The target was dynein light chain roadblock from a Trichinellida worm, possibly one domain of it, a protein that belongs to the dynein motor complex.

Target sequence: MGDVQETIKRLQSQENVMGVILLDDIGRSILSTLNSELTKQFAVTCHPLLEKTRQAMRELDPANSVSFLHVRTKKHEIMISPDRNFSLLVIINPSE

The starting design was a minibinder of 84 residues.

Starting design: SELREIIEDLAAALFQVLEQREEEFPDDPEFLREIRRQFAVFRGLLQALARDDDDDDDDDEVEFSVEFENANGRRFRFRLRITN

Predicted structure:
């Protein structure tokens, strides 16, 4: 339980990590290493993306369970590790 | 540093998924078409993630990868490339 905050700090310390955000099951930020404006921007985009992905996978087969999402753009790399009650977001600036 | 292992385990697990090059997903054309149909609705959301307010990017390309586990406990991955 206390490992969540230490895990977030360790992830934030990794090279090229811009921020780490922990969301609850309705997309509200529980913990974030980013300011409130950036946290909201990523949360309001990433949470619906995850929920839509879950819906799409369940339409194909109701037993499908999403375990990982990765979004890569020129500006950002976003990794989403979903859990039943939480989602861990790691935002990375690409090297170079 | 002792908790560095936890951080590296989480990061390694995430990167290991991303390093899988071959799709274990069936090459069923109907499945791939349905996946693209379902994810076409995400286009606006994915483009918002790709853009910065001051971005002069002439290539708004977003790569989107999903790993999922089916009823048999097998892991599958697919990748979509979305451009404007």
């Amino acid at each position: 339980m206390g490992d969540v905050q230490e895990t977030i700090k360790r992830l934030q310390s990794q090279e090229n990590v811009m921020g780490v955000i922990l969301l609850d099951d309705i997309g509200r930020s529980i913990l974030s290493t980013l300011n409130s404006e950036l946290t909201k921007q990523f949360a309001v985009t990433c949470h619906p993306l995850l929920e839509k992905t879950r819906q799409a996978m369940r339409e194909l087969d109701p037993a499908n369970s999403v375990s990982f999402l990765h979004v890569r753009t020129k500006k950002h790399e976003i990794m989403i590790s979903p859990d039943r009650n939480f989602s861990l977001l790691v935002i990375i600036n690409p090297s170079e | 540093s002792e908790l560095r292992e936890i951080i590296e385990d989480l990061a390694a697990a995430l990167f290991q998924v991303l390093e899988q090059r071959e799709e274990e997903f069936p090459d069923d054309p109907e499945f791939l078409r349905e996946i693209r149909r379902q994810f076409a609705v995400f286009r606006g959301l994915l483009q918002a993630l790709a853009r910065d307010d001051d971005d002069d990017d002439d290539d708004d390309e977003v790569e989107f990868s999903v790993e999922f586990e089916n009823a048999n406990g097998r892991r599958f991955r697919f990748r979509l490339r979305i451009t404007n």

Every structure and every binding outcome described here was computed by a structure prediction model; none was measured.

The starting design sat on the target with two helices and a strand. In helix 1, Ile7, Leu14, Val17 and Leu18 faced target residues Thr7, Phe68, Met79 and Ser81. Helix 2 ran from Phe31, near target Leu60, to Ala50, near target Thr73, with Phe39, Phe42 and Leu46 between them. The first binder strand, around Glu63 to Glu69, paired backbone to backbone with target residues 65 to 72. Between helix 2 and this strand lay an acidic run, Asp52 to Asp60, of which only Asp59 made a regular contact, with target Lys74.

## Mutant 1: Phe39 and Phe42

This mutant carried alanine in place of Phe39 and isoleucine in place of Phe42. Predicted binding was reduced, and the starting design remained the running best. Both residues lay in the middle of helix 2, Phe39 against target Thr53 and Ala56, Phe42 against target Leu49, Lys52 and Thr53. The model could not place the mutant reliably, so its new contacts are unknown. Alanine is much smaller than phenylalanine, and lost nonpolar surface may have contributed; the pair was not separated.

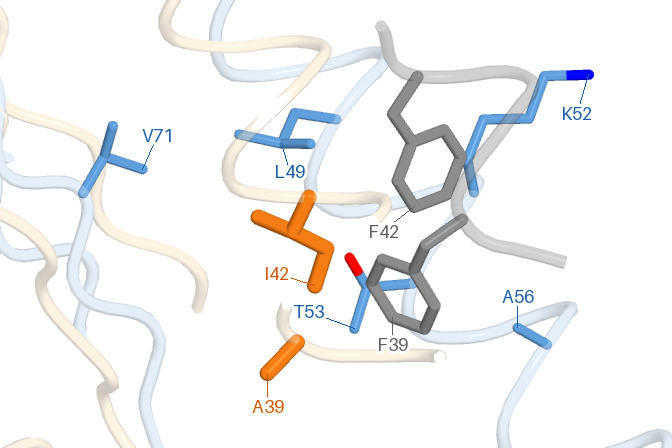
Isoleucine in place of Phe42 and alanine in place of Phe39, laid onto the earlier design's pose, with the old side chains gray, the new ones orange and target residues Leu49, Lys52, Thr53, Ala56 and Val71 blue. These views use one predicted model apiece and draw its polar contacts as dashes; the text counts only contacts that most of the models share.

## Mutant 2: Leu18 and Leu46

Asparagine in place of Leu18 and arginine in place of Leu46 were tested together. The combination was predicted to be damaging and was dropped. Leu18, in helix 1, had rested on target Met79, and Leu46, in helix 2, on target Leu49. No trustworthy placement emerged for the mutant. A likely reason is that a polar and a charged side chain were poor partners for these nonpolar target residues.

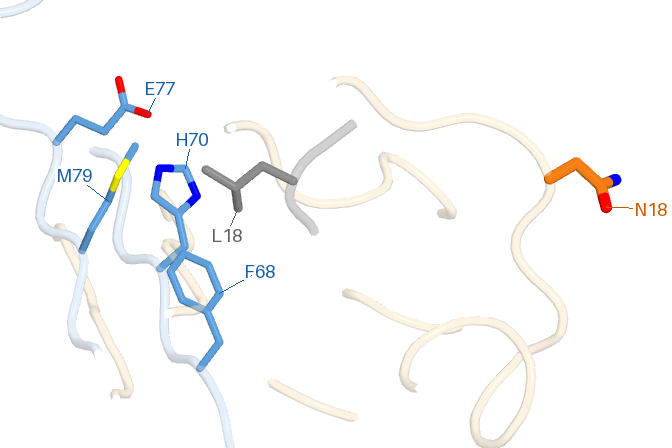
Asparagine in place of Leu18, laid onto the earlier design's pose, near target Phe68, His70, Glu77 and Met79.

## Mutant 3: Glu2 and Val66

Here tyrosine stood in place of Glu2 and leucine in place of Val66. Predicted affinity was lower, so the running best did not change. Glu2, near the start of helix 1, had no regular target contact. Val66, in the first strand, touched target Thr53 and Leu69. The mutant's pose was too uncertain to read, and the old contacts do not explain the result. Leucine is larger than valine and may have fitted less well, but tyrosine could equally be responsible.

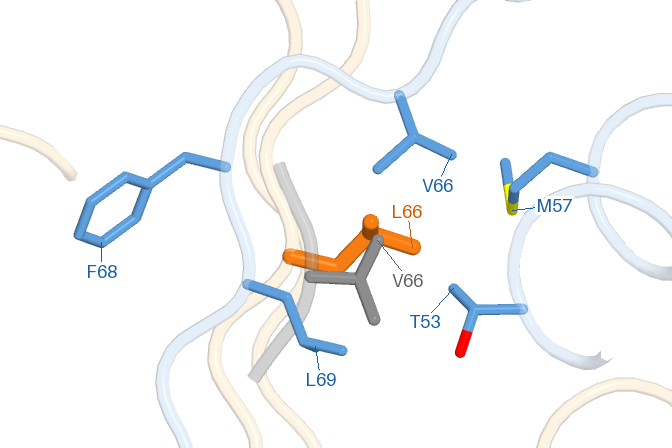
Leucine in place of Val66, near target Thr53, Met57, Val66, Phe68 and Leu69.

## Mutant 4: Ile7 and Glu8

The mutations were leucine in place of Ile7 and leucine in place of Glu8, and together they were predicted to be harmful. Neither was kept. Ile7 had sat against target Thr7 in helix 1, while its neighbor Glu8 made no lasting contact. Once again the model gave no dependable pose. The contacts leave this outcome unexplained, since the first mutation kept a nonpolar side chain and the second replaced one that had seemed idle.

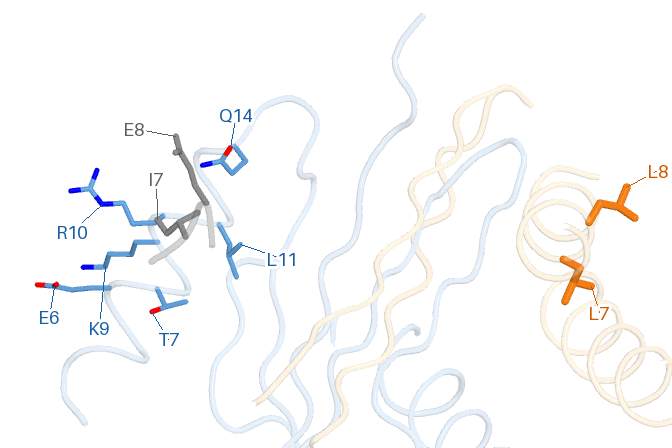
Leucine in place of Ile7 and of Glu8, laid onto the earlier design's pose, near target Glu6, Thr7, Lys9, Arg10, Leu11 and Gln14.

## Mutant 5: Gln38 and Ser65

With arginine in place of Gln38 and isoleucine in place of Ser65, predicted binding was improved, and this mutant became the running best. Gln38, in helix 2, had touched target Ala56 and hydrogen-bonded to target Glu59. Arg38 kept Ala56, added Leu60 and formed a salt bridge with Glu59. In the first strand, Ile65 preserved the backbone pairing with target His70 and also rested its side chain there. Opposite charges at Arg38 and Glu59 probably helped, though the mutations were not tested apart.

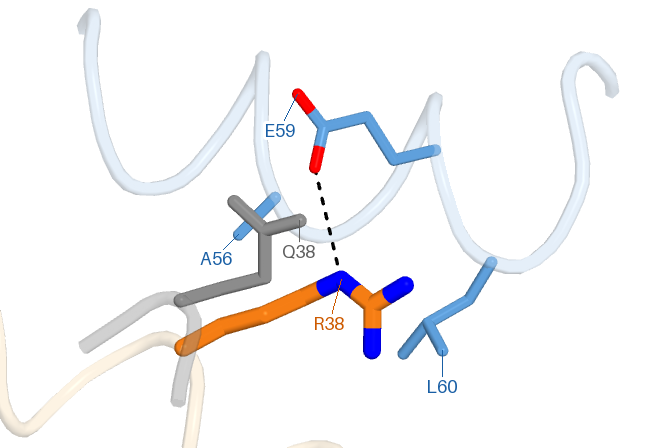
Arginine in place of Gln38, near target Ala56, Glu59 and Leu60.

## Mutant 6: Glu34 and Arg75

Isoleucine in place of Glu34 came with asparagine in place of Arg75. Predicted affinity decreased, and the running best stood. Glu34, in helix 2, had only grazed target Leu60; Ile34 made fuller contact with both Glu59 and Leu60. Asn75, in the second strand, lightly met target Ser67, where Arg75 had met nothing. Elsewhere, Arg38 lost Leu60 and Phe39 lost Thr53. The local gains at position 34 do not account for the poorer prediction.

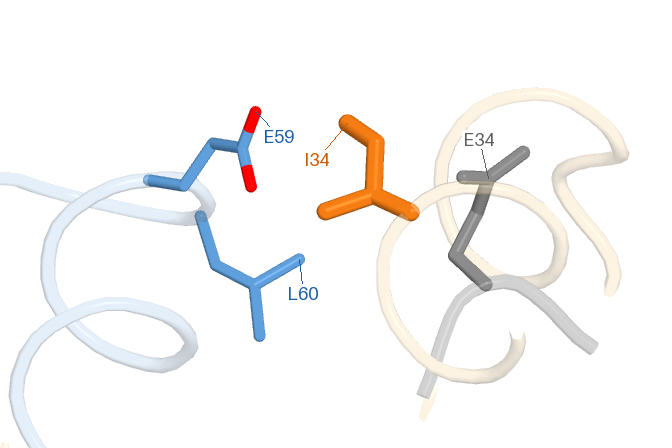
Isoleucine in place of Glu34, near target Glu59 and Leu60.

## Mutant 7: Asp59 and Glu67

This mutant had proline in place of Asp59 and tyrosine in place of Glu67. The pair was predicted to be advantageous, and both mutations were carried forward. By this stage Asp59, in the loop before the first strand, had no steady contact, and Pro59 had none either. Glu67 had paired through its backbone with target Ser67 and Phe68, and its side chain had also hydrogen-bonded to Ser67. Tyr67 gave up that side-chain bond but kept the pairing and the contact with Phe68. An aromatic side chain may simply suit Phe68 better than an acid.

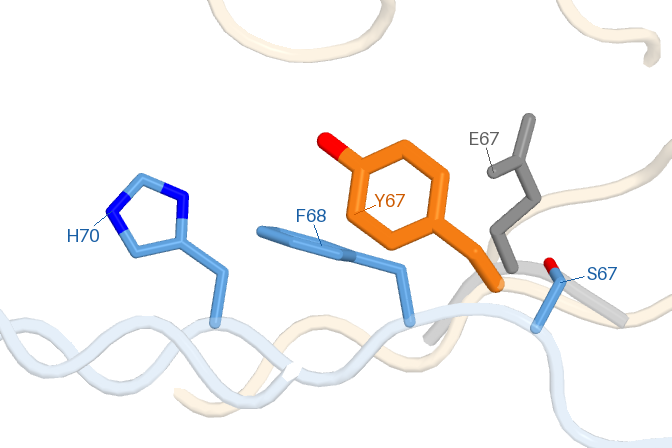
Tyrosine in place of Glu67, near target Ser67, Phe68 and His70.

## Mutant 8: Ile65 and Phe68

Serine returned in place of Ile65, and tyrosine was placed in place of Phe68. Predicted binding was unchanged, so the running best kept Ile65 and Phe68. Ser65 held the backbone pairing with target His70 but lost the side-chain contact. Tyr68, also in the first strand, touched target Met57 and Asn64 just as Phe68 had. The preserved pairing and aromatic ring may explain why so little changed.

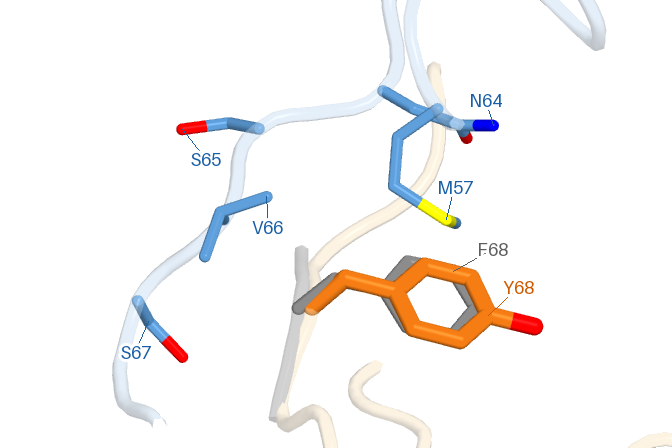
Tyrosine in place of Phe68, near target Met57, Asn64, Ser65, Val66 and Ser67.

## Mutant 9: Leu10 and Phe78

Phenylalanine in place of Leu10 and leucine in place of Phe78 were predicted to be harmful together, and neither was retained. Leu10, in helix 1, had met target Ser81, Pro82, Asp83 and Leu88, with a backbone hydrogen bond to Ser81. Phe10 kept only Ser81 and Leu88 and lost that bond. In the second strand, Leu78 no longer reached target Met57. The bulkier ring at position 10 and the smaller side chain at position 78 may both have fitted poorly.

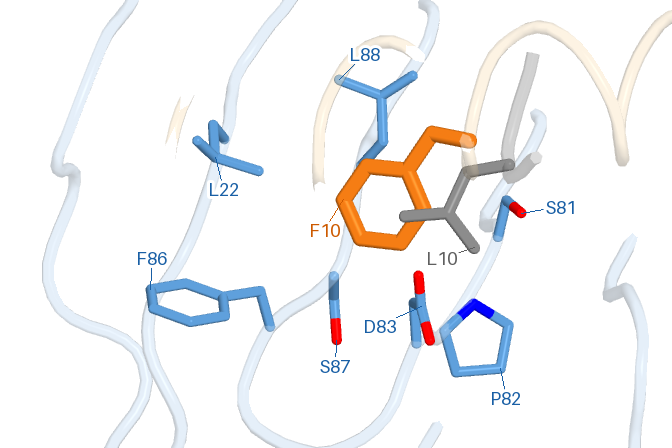
Phenylalanine in place of Leu10, near target Leu22, Ser81, Pro82, Asp83, Phe86, Ser87 and Leu88.

## Mutant 10: Leu3, Phe42 and Phe68

Three mutations were combined: methionine in place of Leu3, tyrosine in place of Phe42 and leucine in place of Phe68. They were predicted to be tolerated, with no gain, and the running best was left as it was. Met3, in helix 1, kept Leu3's contacts with target Val4 and Phe86. Tyr42 held on to target Lys52 but lost Leu49 and Thr53. Leu68 kept Met57 and Asn64 and added Val66. Retained nonpolar contact at positions 3 and 68 may have offset the loss at 42.

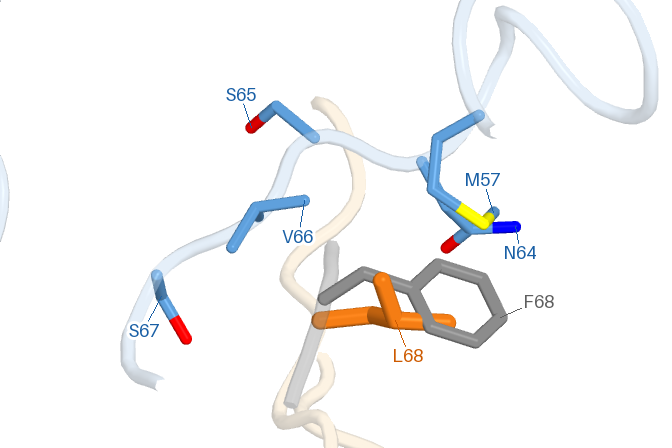
Leucine in place of Phe68, near target Met57, Asn64, Ser65, Val66 and Ser67.

## Mutant 11: Leu14, Phe31 and Asp52

Valine in place of Leu14, arginine in place of Phe31 and glutamate in place of Asp52 left predicted affinity about the same. None was carried forward. In helix 1, Val14 lost target Met79 but gained Leu11, while Val17 picked up Met79. Arg31, at the start of helix 2, lost the contact with target Leu60. Glu52, at the far end of that helix, still only brushed the target near Lys75. The rearranged contacts in helix 1 may have made up for the loss at position 31.

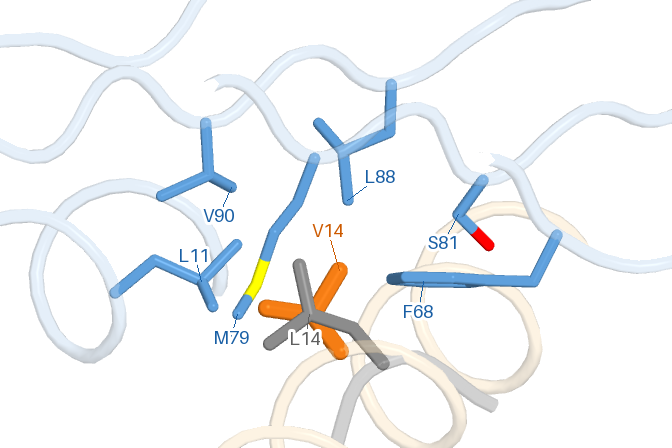
Valine in place of Leu14, near target Leu11, Phe68, Met79, Ser81, Leu88 and Val90.

## Mutant 12: Ala13, Phe42 and Asp52

This mutant combined methionine in place of Ala13, isoleucine in place of Phe42 and leucine in place of Asp52. Predicted affinity was higher, and all three mutations entered the running best. Met13, in helix 1, made light contact with target Ser67, Phe68 and Ser81. Ile42 kept target Leu49 and Lys52 but lost Thr53. Asp52 had barely met target Lys74 and Lys75, whereas Leu52 settled against target Gln41 and Phe42. That new nonpolar contact is a plausible source of the gain, but the three were not separated.

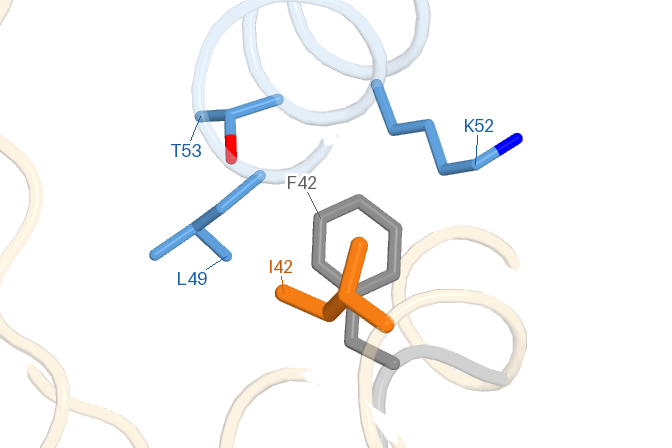
Isoleucine in place of Phe42, near target Leu49, Lys52 and Thr53.

## Mutant 13: Asp53 and Phe68

Leucine in place of Asp53 was paired with tyrosine in place of Phe68. The pair was predicted to be helpful and was kept as the running best. Asp53, near the end of helix 2, had touched only target His76. Leu53 reached target Phe42, Thr73, His76 and Ile78, and its backbone hydrogen-bonded to His76. Tyr68 kept the old contacts with Met57 and Asn64. The broader nonpolar contact at position 53 probably mattered more, although no mutant isolated it.

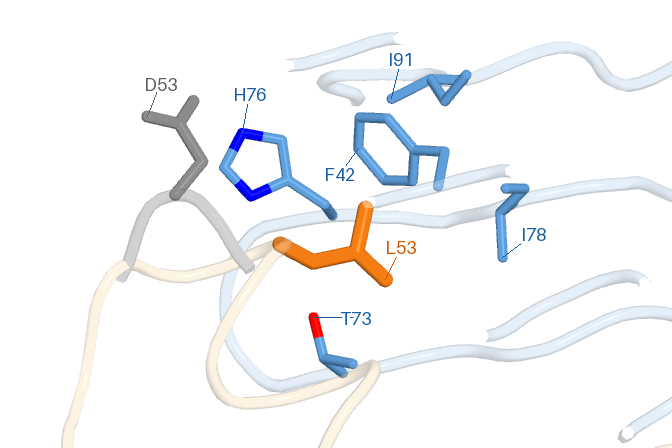
Leucine in place of Asp53, with the old binder laid onto the new pose, near target Phe42, Thr73, His76, Ile78 and Ile91.

## Mutant 14: Val17 and Tyr68

With tryptophan in place of Val17 and threonine in place of Tyr68, predicted binding was reduced, and the mutant was set aside. Trp17, in helix 1, still touched target Phe68, and Thr68 still touched Met57 and Asn64, adding Ser65. The losses lay elsewhere: Ser1 no longer bonded to target Asp3, nor Glu8 to target Thr7 and Arg10. Tryptophan's bulk may have disturbed helix 1, but the contacts do not settle it.

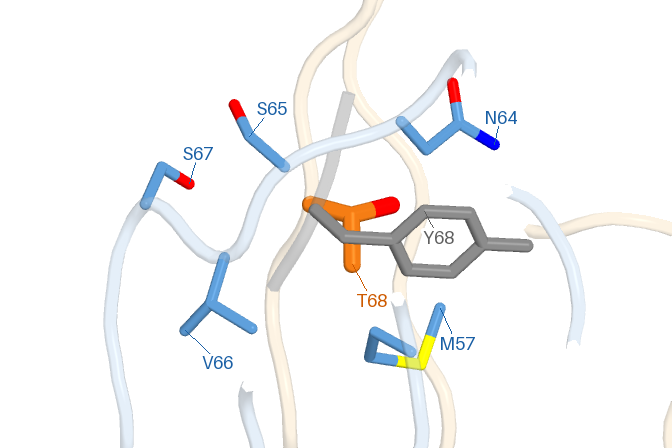
Threonine in place of Tyr68, near target Met57, Asn64, Ser65, Val66 and Ser67.

## Mutant 15: Leu10 and Phe39

Proline in place of Leu10 and alanine in place of Phe39 were predicted to be damaging as a pair, so the running best was unchanged. Pro10 kept target Ser81 and Asp83 but lost Pro82, Phe86 and Leu88. Ala39 lost all of Phe39's contacts, which were with target Thr53, Ala56 and Met57. Proline usually disfavors a helix interior, and alanine offers little surface, so either mutation could have contributed.

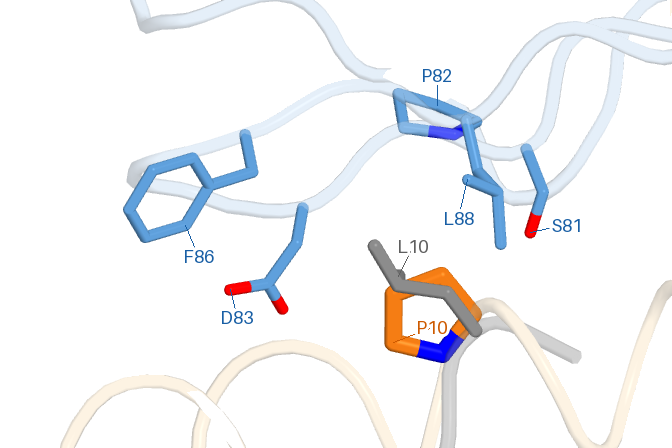
Proline in place of Leu10, near target Ser81, Pro82, Asp83, Phe86 and Leu88.

## Mutant 16: Leu14 and Phe15

Valine in place of Leu14 and methionine in place of Phe15 gave improved predicted binding, and the mutant replaced the running best. Val14 kept target Phe68 and Val90 but gave up Met79, which Val17 took over. Met15 held the same contacts as Phe15, with target Leu11 and Gln14. New salt bridges joined binder Arg21 to target Glu77 and binder Glu23 to target Arg72. These opposite-charge pairs may have helped, since the mutated residues' own contacts do not explain the gain.

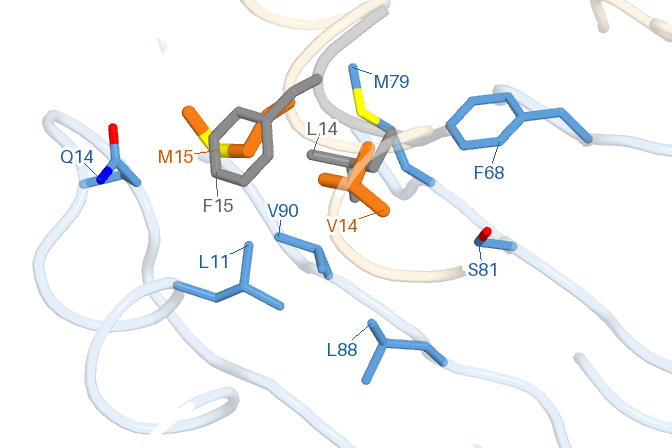
Valine in place of Leu14 and methionine in place of Phe15, near target Leu11, Gln14, Phe68, Met79, Ser81, Leu88 and Val90.

## The overall best

Mutant 16 was the best design of all, and its predicted binding was far better than that of the starting design.

Final design: SELREIIEDLAAMVMQVLEQREEEFPDDPEFLREIRRRFAVIRGLLQALARLLDDDDDPDEVEFIVYYENANGRRFRFRLRITN

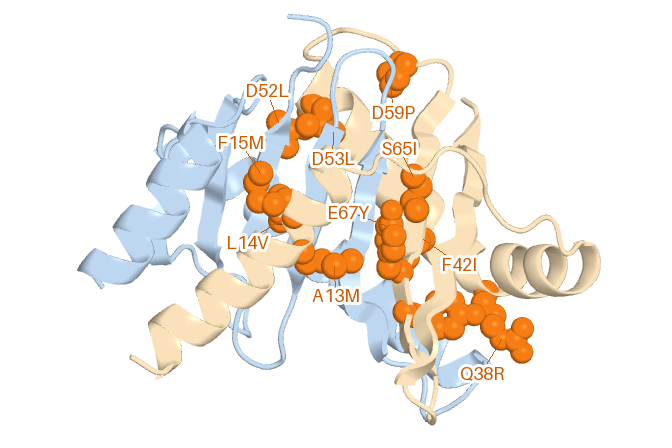
The whole final complex, with the target pale blue, the binder pale orange and the side chains that differ from the start shown as orange spheres.

## What this target wants from a binder

The predictions favored a nonpolar face on helix 1. Ile7, Leu10, Val17 and Leu18 were each best left alone, though every change there was tested alongside another. Position 14 accepted leucine or valine. Phenylalanine and proline at position 10 both appeared in weaker predicted mutants.

On helix 2, the predictions favored keeping Phe39 and Leu46 against the target's nonpolar patches. Alanine at 39 was present in two poorer mutants, never alone. Position 42 was more permissive: isoleucine appeared in both a poorer and a better combination, and tyrosine in a neutral one. Leucines at 52 and 53, facing target Phe42, came with predicted gains. Arginine at 38 also came with one, but its salt bridge with target Glu59 was not among the final contacts, so its value is less certain.

The first strand needed its backbone pairing with the target. Within it, Val66 was best kept, position 65 accepted serine or isoleucine, and tyrosine suited 67. Position 68 accepted phenylalanine, tyrosine or leucine, while threonine was seen only in a poorer pair.

The mutations to avoid were polar or charged side chains at 18 and 46, and proline within helix 1. More contact was not a reliable guide either: isoleucine at 34 touched more of the target, yet its mutant was predicted to bind less well.